Side-chain choices for an antibody against a Streptomyces STAS domain

An exposed isoleucine on a helix, approached by both antibody chains at once, was the most distinctive residue of this site. It belonged to the target, a STAS domain-containing protein from Streptomyces. The binder was an antibody Fv with a heavy chain (HC) and a light chain (LC). All structures and binding effects described here were computed, and none was measured in an experiment.

Target sequence: MSLPSYPLAGRRVIKVYDVIDIGTMARVESELFPLIRDCSARGVVIDLHAPLLTSTGIDLLLAARDLAVRHGLAWSVVARRPAPHRVTAITGTTYALGLCADLKDALRIATPPTGRC

Starting design: VH: QVQLQQSGPGLVKPSQTLSLTCGISGDSIPGSIIFYNWLRQSPSRGLEWLGRTLVSERPRNDYAVSMKSRITINPDTSRNQFSLQLNSVTPEDTAVYYCARLQFDVDEDHSGLYQVWGRGTLVTVSS VL: QSVLTQPPSASGTPGQRVTISCSGSSSNIGSGGVNWYQQVPGKPPKLLIYYNSDRPSGVSDRFSGSKSGTSASLAISGLQSEDEADYYCEAWDDSLRGIVFGGGTKLTVL

In silico complex, binder last:
């Protein structure tokens, strides 16, 4: 079963509902990375609905970002829940992940991510 | 409890490479977000962040822009340590150098930040 | 010059409430969280407050933090002689892509 995705404003929006942890990371990677590798749009937006962001989630999302950058794709992450925003603010990882509060801000990113939205 | 033990030379000549090592001992909590940091402090410049590495299967380094051309931070999980290399030092690099470990535990009900610092190593850059 | 601006000194008498300010910009305090450190002479800094107002386990509730716009404040209530130390604010800066510190405030307990 592949992750839900749809086109929007020249981006491929990929929805992630599960918490990315030790038990889910292999499945999420196997579904997410092909969508990035085969993306014909100008960029990728990860629409993160998961209630938590763990170290495993950060690692996987950073690997996905690196893949997107290697393919010349714009990259951003929209976190829908409060906890991912708090975790990234406390740990100082907002810039590295390209984390945005909403889809409008994510769509303004025209090139590979360079920091906060 | 996690403890950090710093080691490295206290005197380095100008133009040489400063190398410091930080050993890590104690327990750790699986699933935590962990950063290893290097910092320094001098009377003239105060407290400065030099860089950090994210502990993961795909480590990522963030370096202070002012240091980026001269600095390397290397984790070594097999030895429970991480190191700092700073190339082409000058007397302006004289400072007390600190390693620090930031740990953030993520839980649905609770989250907490835990931070441990080494005792510091005075490094003098002088002929 | 420090990216974050703190007063160089502050003072108070035992039992008093003292505040220490930290002034930044939209690229640091204005867009992210602020941490506060205490440093007793001869020791490394110790984290007092993270993410504007949160206290690590083991830090007294006499210490509190707040943020407004591009500025932050550390408050120490019920001032005690052992609170005499240097205090630093810290934040992530988006423009510099790194952690920045204030110049520190020396607190004297009279």
């Amino acid at each position: 079963m592949s992750l839900p995705s749809y086109p929007l404003a020249g981006r491929r929006v990929i929805k992630v509902y599960d918490v990315i942890d030790i038990g889910t990371m292999a499945r999420v990677e196997s579904e997410l990375f092909p969508l990035i590798r085969d993306c014909s749009a100008r960029g990728v937006v990860i629409d993160l609905h998961a209630p938590l962001l763990t170290s495993t989630g950060i690692d996987l999302l950073l690997a996905a970002r690196d893949l997107a950058v290697r393919h010349g794709l714009a990259w951003s992450v929209v976190a829908r829940r409060p906890a991912p925003h708090r975790v990234t603010a406390i740990t100082g990882t907002t810039y590295a992940l390209g984390l945005c509060a909403d889809l409008k801000d994510a769509l303004r990113i025209a090139t590979p991510p360079t920091g906060r939205c | 409890q996690v403890q950090l033990q710093q080691s490295g030379p206290g005197l380095v000549k100008p133009s040489q490479t400063l190398s410091l090592t930080c050993g890590i001992s104690g327990d750790s909590i699986p699933g935590s977000i962990i950063f290893y940091n290097w910092l320094r402090q001098s009377p003239s410049r105060g407290l400065e962040w030099l860089g950090r590495t994210l502990v993961s299967e795909r480590p990522r380094n963030d370096y202070a822009v002012s240091m980026k051309s001269r600095i390397t931070i290397n984790p070594d999980t097999s030895r429970n340590q991480f190191s700092l290399q700073l190339n082409s030092v000058t007397p302006e690099d004289t400072a007390v150098y600190y390693c620090a470990r930031l740990q953030f535990d993520v839980d649905e009900d609770h989250s907490g930040l835990y931070q441990v610092w080494g005792r510091g190593t005075l490094v003098t850059v002088s002929s | 010059q420090s990216v974050l601006t703190q007063p160089p000194s502050a003072s108070g008498t035992p039992g008093q409430r003292v505040t220490i300010s930290c002034s930044g910009s939209s690229s640091n305090i204005g867009s992210g969280g602020v941490n506060w450190y205490q440093q007793v002479p001869g020791k490394p800094p110790k984290l007092l407050i993270y993410y504007n107002s949160d206290r690590p386990s083991g830090v007294s509730d006499r210490f509190s933090g707040s943020k407004s716009g591009t500025s932050a404040s550390l408050a120490i209530s019920g001032l005690q002689s052992e609170d005499e130390a240097d205090y630093y604010c810290e934040a992530w800066d988006d423009s510099l892509r790194g952690i920045v510190f204030g110049g520190g405030t020396k607190l004297t307990v009279l």

Residues were numbered sequentially along each chain, without an antibody numbering scheme, and those with no HC or LC label belonged to the target. At the start, that isoleucine, I90, lay against HC F104, HC L113, LC Y50 and LC Y51. Salt bridges joined LC D54 to R86, HC R58 to E29 and HC R60 to D66. Each variant was built from and compared with the best design so far, called the reference.

The replacement HC F104E was predicted to bind far worse. In CDR-H3, the phenylalanine had rested on V87 and I90, whereas the glutamate variant could not be placed reliably on the target. A carboxylate pays heavily for leaving water, and these nonpolar neighbours probably offered it nothing in return.

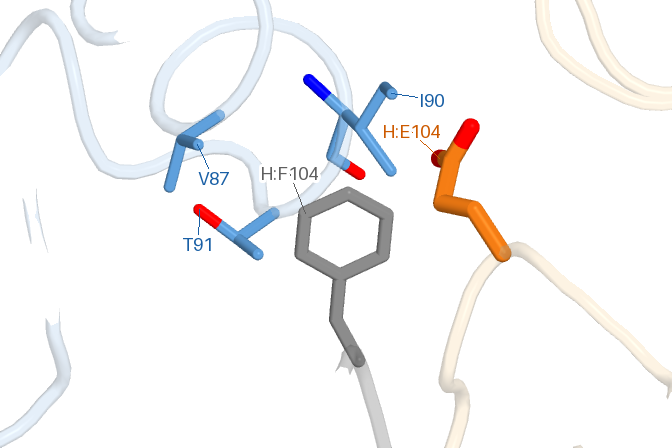
HC F104E laid onto the reference pose near V87, I90 and T91, with the old side chain gray, the new one orange and target residues blue. Each close-up shows one of several predicted models, with close polar atoms joined by dashes; only those that persist from model to model count as bonds in the text.

Combining HC V106D, LC Y51T and LC R97K gave a much poorer predicted binder. HC V106 had grazed L52, L53 and V87, LC Y51 had covered R86, A89 and I90, and LC R97 had lain against Y95 and hydrogen-bonded to it. No dependable binding arrangement emerged afterwards. A charge beside nonpolar residues, a lost ring or altered hydrogen bonding could each have been responsible.

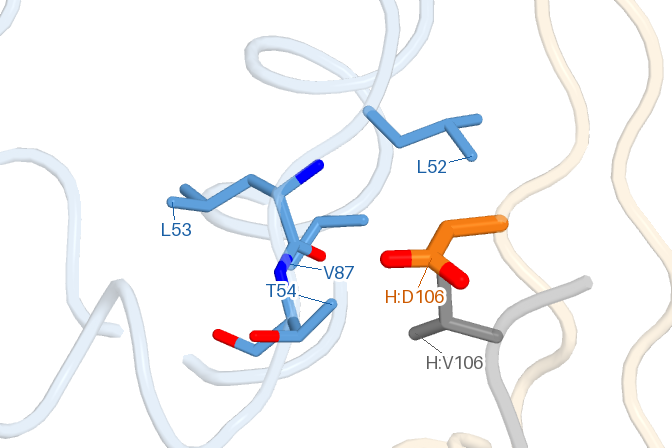
HC V106D beside target L52, L53, T54 and V87.

LC D94S was predicted to be harmless but brought no gain. Neither aspartate nor serine kept a steady hold on the target from this CDR-L3 position, so the starting design remained the reference.

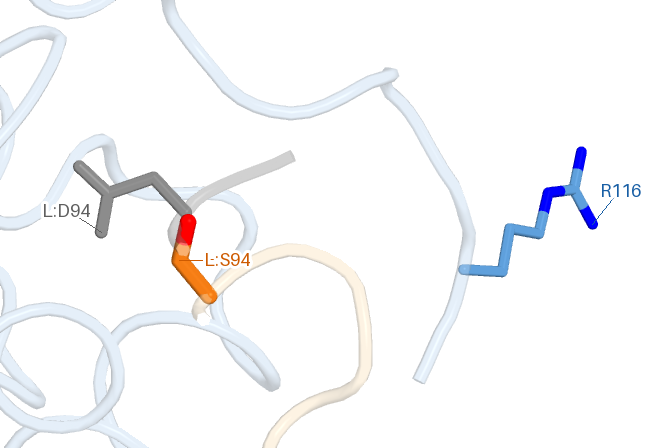
LC D94S with target R116.

The framework replacement LC Y50Q left predicted binding about the same. Glutamine gave up the tyrosine's contact with I90, and the binder shifted. HC F35 and HC R52 reached I90 and HC F104 met R86, while HC S32 let go of S55 and HC I33 of T54 and S55. The gains may have balanced the losses, and the replacement was not kept.

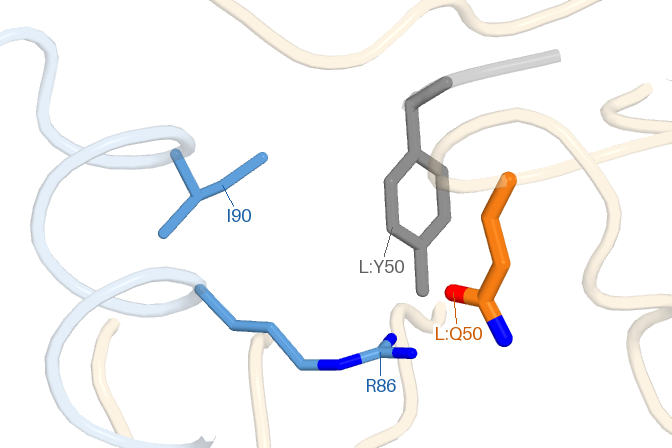
LC Y50Q near target R86 and I90.

With LC S31R, the design was predicted to bind about as well as the reference, which stayed in place. Neither side chain engaged the target steadily from CDR-L1. Elsewhere, HC E57 came close to the similarly charged D59, at no evident net cost.

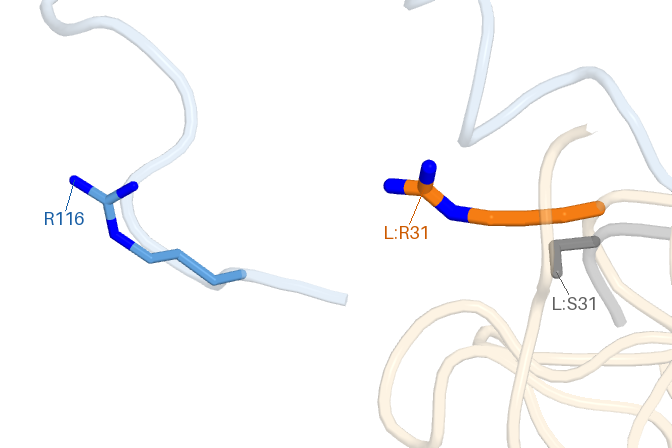
LC S31R with target R116.

HC R60A, LC Y51F and LC D54N together were predicted to be very harmful. They removed the charges that had paired with D66 and R86, the arginine's packing against L62, and the hydroxyl of the ring lying on R86, A89 and I90. The variant's position on the target became uncertain. Losing salt bridges on both chains was a plausible cause, although no replacement could be singled out.

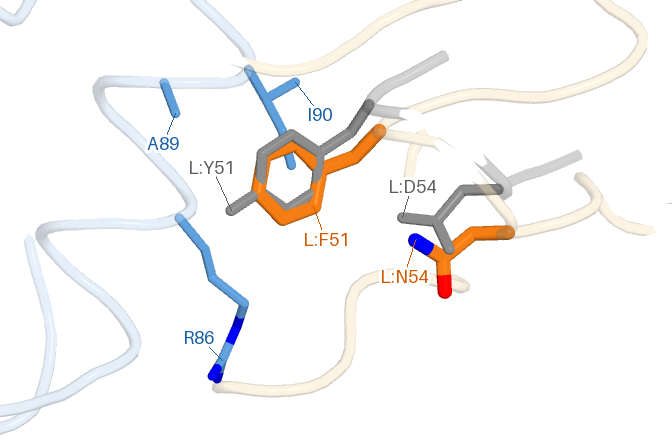
LC Y51F and LC D54N beside target R86, A89 and I90.

The variant carrying HC S56T, HC E57L and LC S31A was a better predicted binder and became the reference. In CDR-H2, HC T56 kept the serine's packing against D59 and added a hydrogen bond to it. HC L57 reached M25, where glutamate had found no lasting partner. LC A31 gained a backbone hydrogen bond with R116, while HC R58 lost its contact with A63. Removing a negative charge near D59 may also have helped, but the credit belonged to the set as a whole.

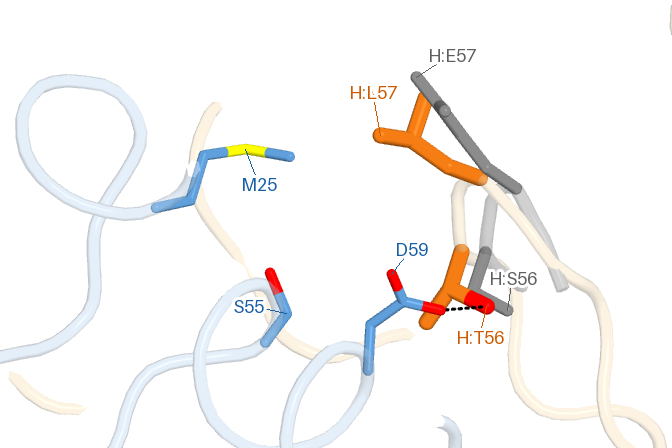
HC S56T and HC E57L near target M25, S55 and D59.

LC D54G was predicted to bind worse. The CDR-L2 aspartate had formed a salt bridge with R86, and glycine put nothing in its place. This suggested that the charge pair was useful, though glycine might also have loosened the loop.

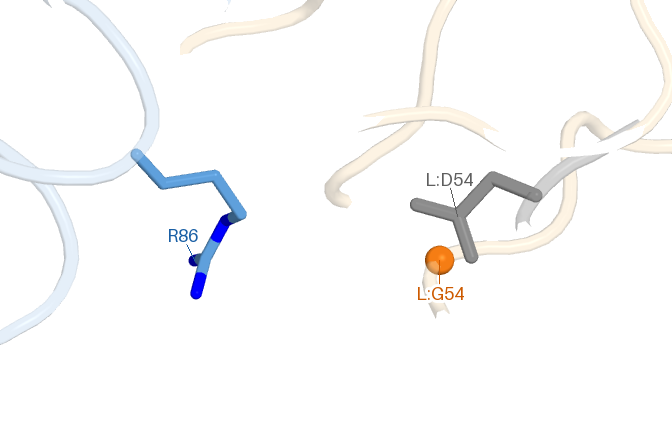
LC D54G beside target R86.

HC R60L was predicted to be neutral and was not carried forward. Leucine preserved the packing against L62 but lost the salt bridge with D66. A new backbone hydrogen bond between HC L57 and D59 may have made up the difference.

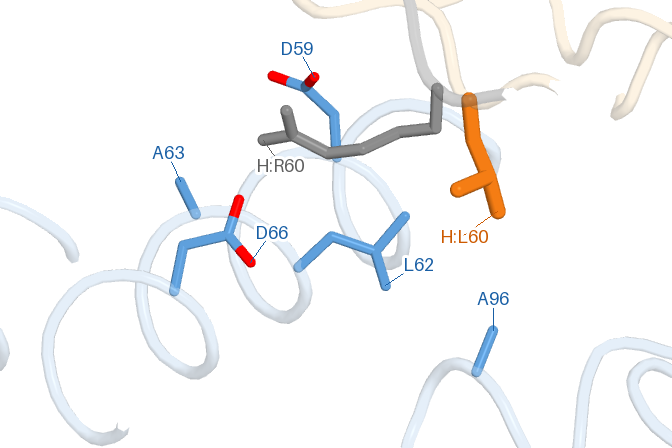
HC R60L near target D59, L62, A63 and D66.

A variant with HC F104S, LC Y51R and LC R97T was predicted to bind much worse, and its placement could not be trusted. It lacked the rings that HC F104 and LC Y51 had laid against I90, along with the arginine that had held Y95. It also introduced a positive charge where tyrosine had touched R86. Lost nonpolar cover and repulsion were both reasonable explanations.

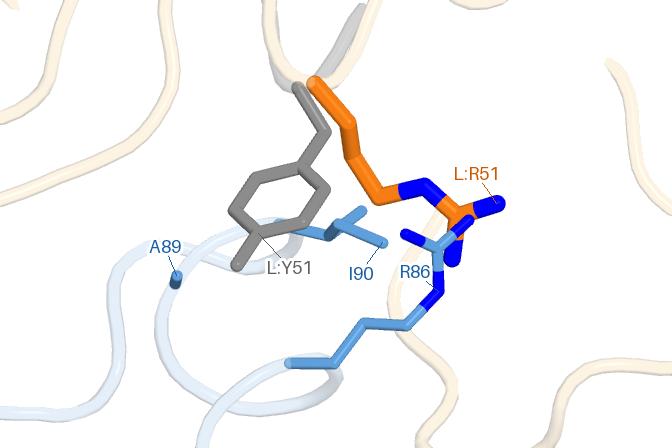
LC Y51R laid onto the reference pose beside target R86, A89 and I90.

Taken together, HC F35V, LC D94P and LC R97L were predicted to be harmless, and the reference stood. HC V35 retained T91 but lost T93. LC P94 gave up a salt bridge with R116 that the aspartate had formed in this reference, and LC L97 still lay against Y95 without the hydrogen bond. Elsewhere, HC R52 gained packing with G92 and HC L102 with I90, LC Y51 traded I90 for H85, and HC R58 lost a salt bridge with D59. The added packing may have offset these losses.

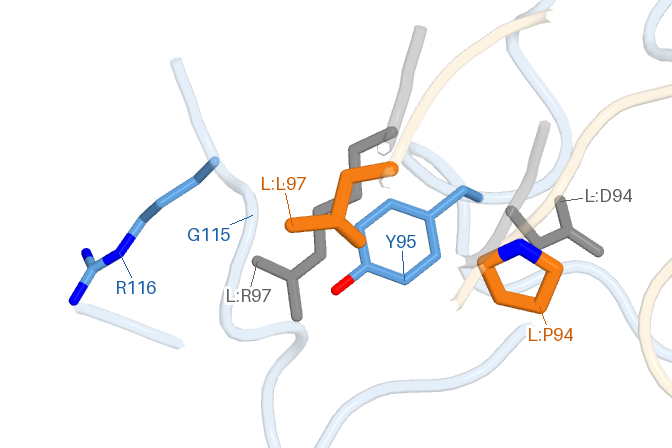
LC R97L and LC D94P near target Y95, G115 and R116.

HC I33Q, HC R58H and HC F104Y made a poorer predicted binder. HC Q33 stayed on T54 and S55 but lost V87, and HC H58 had a backbone hydrogen bond with D59 in place of a salt bridge. HC Y104 kept V87 and I90 and added a hydrogen bond to R86. That extra bond did not rescue the combination, perhaps because the lost packing and charge mattered more.

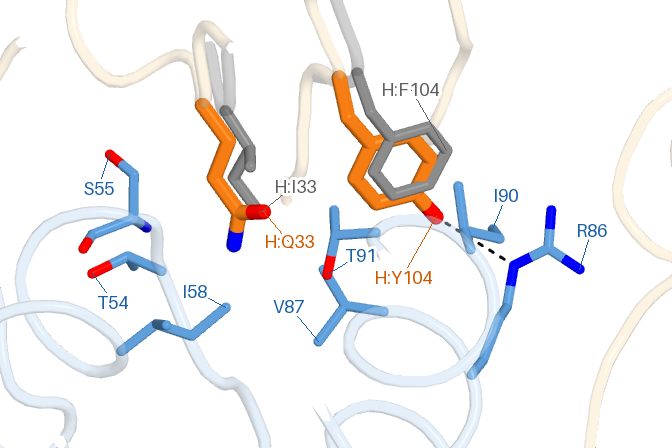
HC I33Q and HC F104Y with target T54, S55, R86, V87 and I90.

LC G32N was predicted to bind far better, and this variant became the reference. Glycine had only brushed R116, and asparagine made no steady target contact. On the other chain, HC R58 regained A63 and HC R60 formed a hydrogen bond to the backbone of L62. The local contacts did not explain so large a gain. One possibility was that replacing a flexible glycine steadied CDR-L1 and changed how the Fv sat.

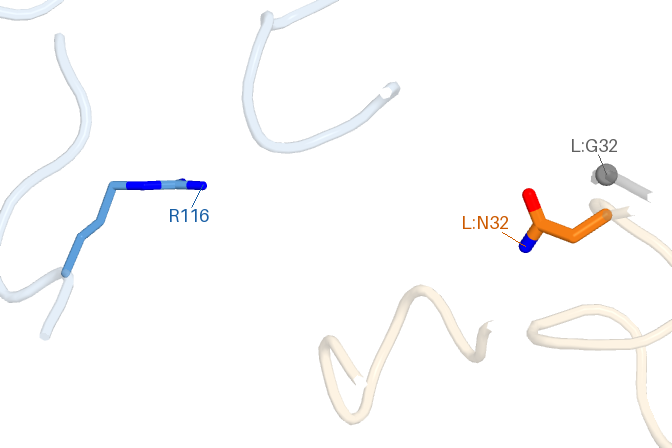
LC G32N with target R116.

HC F104L was predicted to be helpful and was carried forward. Leucine touched V87 and I90 as phenylalanine had, while HC V106 gained packing against L52 and HC S111 a backbone hydrogen bond with R86. Unlike glutamate, leucine kept the position nonpolar, and its smaller size may have let the rest of CDR-H3 settle closer.

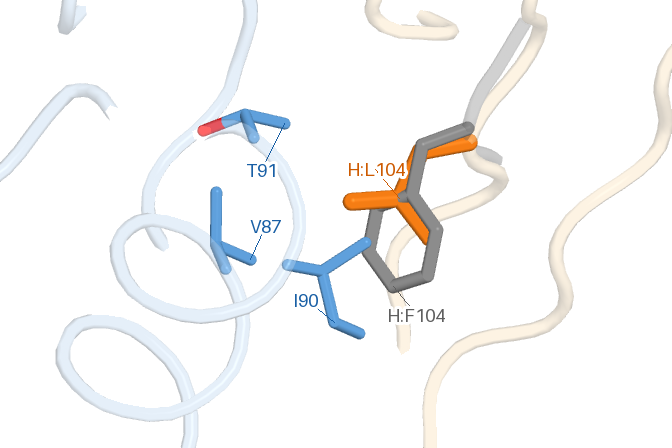
HC F104L beside target V87, I90 and T91.

HC R58Y produced a far poorer predicted binder. Arginine had formed salt bridges with both E29 and D59, as well as a backbone hydrogen bond with D59. Tyrosine kept only the packing against D59 and A63. In addition, HC R60 came near the positive R65, and HC V106 lost L52. This acidic patch appeared to favor a positive charge, in keeping with the earlier decline of the variant containing HC R58H.

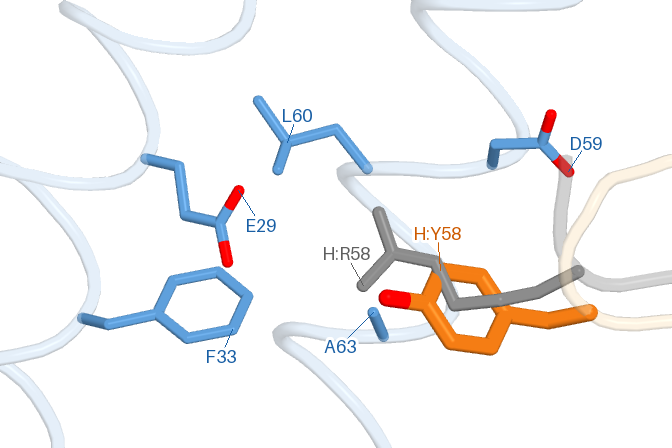
HC R58Y near target E29, F33, D59, L60 and A63.

HC S32A made little difference to predicted binding and was not adopted. Serine and alanine alike only skimmed S55 from CDR-H1, so the hydroxyl seemed dispensable. HC V106 lost its contact with V87 without a clear penalty.

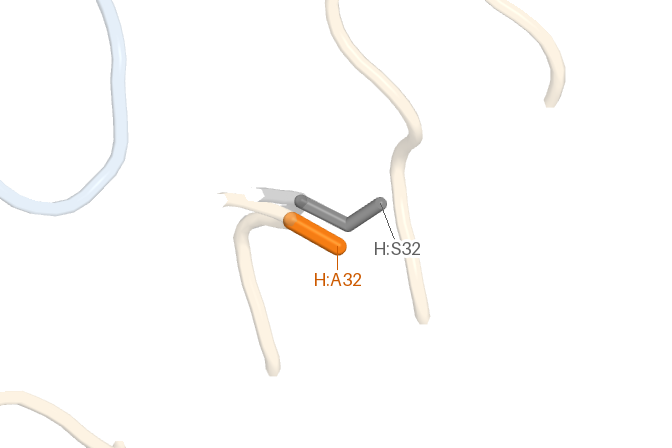
HC S32A, with no target residue near enough to be drawn.

HC R60L, repeated on the current reference, was predicted to bind worse. Leucine again held L62 and gave up the salt bridge with D66. This time no new hydrogen bond appeared at HC L57, and HC V106 lost V87. The cost of losing the bridge therefore seemed to depend on whether the surrounding interface could compensate.

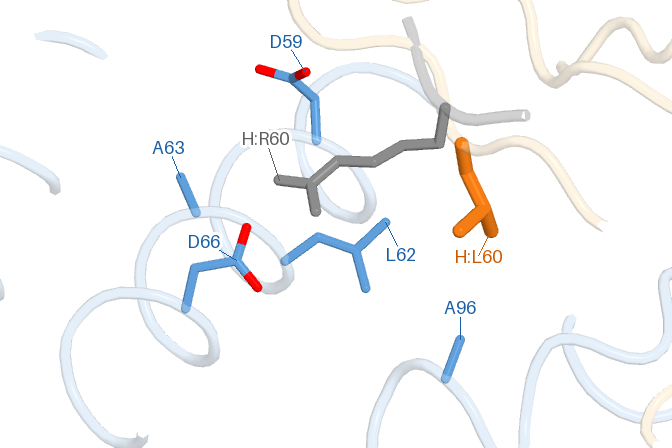
HC R60L with target D59, L62, A63 and D66.

The best design overall carried HC S56T, HC E57L, HC F104L, LC S31A and LC G32N. It was predicted to bind far better than the start, and its interface was modelled with confidence.

Final design: VH: QVQLQQSGPGLVKPSQTLSLTCGISGDSIPGSIIFYNWLRQSPSRGLEWLGRTLVTLRPRNDYAVSMKSRITINPDTSRNQFSLQLNSVTPEDTAVYYCARLQLDVDEDHSGLYQVWGRGTLVTVSS VL: QSVLTQPPSASGTPGQRVTISCSGSSSNIGANGVNWYQQVPGKPPKLLIYYNSDRPSGVSDRFSGSKSGTSASLAISGLQSEDEADYYCEAWDDSLRGIVFGGGTKLTVL

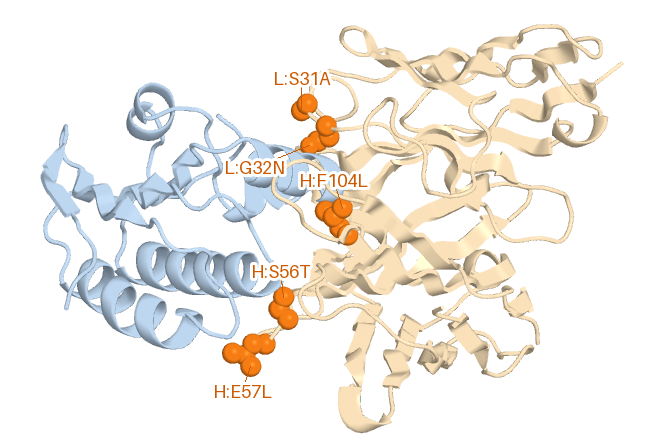
The final complex, with the target pale blue, the binder pale orange and side chains that differ from the start as orange spheres.

For this target, the predictions favored nonpolar cover over V87 and I90. Leucine was the best residue tried at HC position 104, with HC L113, LC Y50 and LC Y51 also surrounding I90. Every variant that replaced LC Y51 was predicted to bind far worse, although each carried other replacements too. Nearby, HC I33 lay on T54, S55 and I58, and HC R52 hydrogen-bonded to the backbone of T91 and G92, but neither was tested alone.

The predictions also favored complementary charges: HC R58 toward E29 and D59, LC D54 toward R86 and, in the final setting, HC R60 toward D66. HC T56, HC L57 and LC A31 were favored as a group, and LC N32 was strongly favored over glycine despite having no steady target contact. The clearest things to avoid were a negative charge against V87 and I90, a neutral ring in place of HC R58, and the loss of a salt bridge with nothing to make up for it.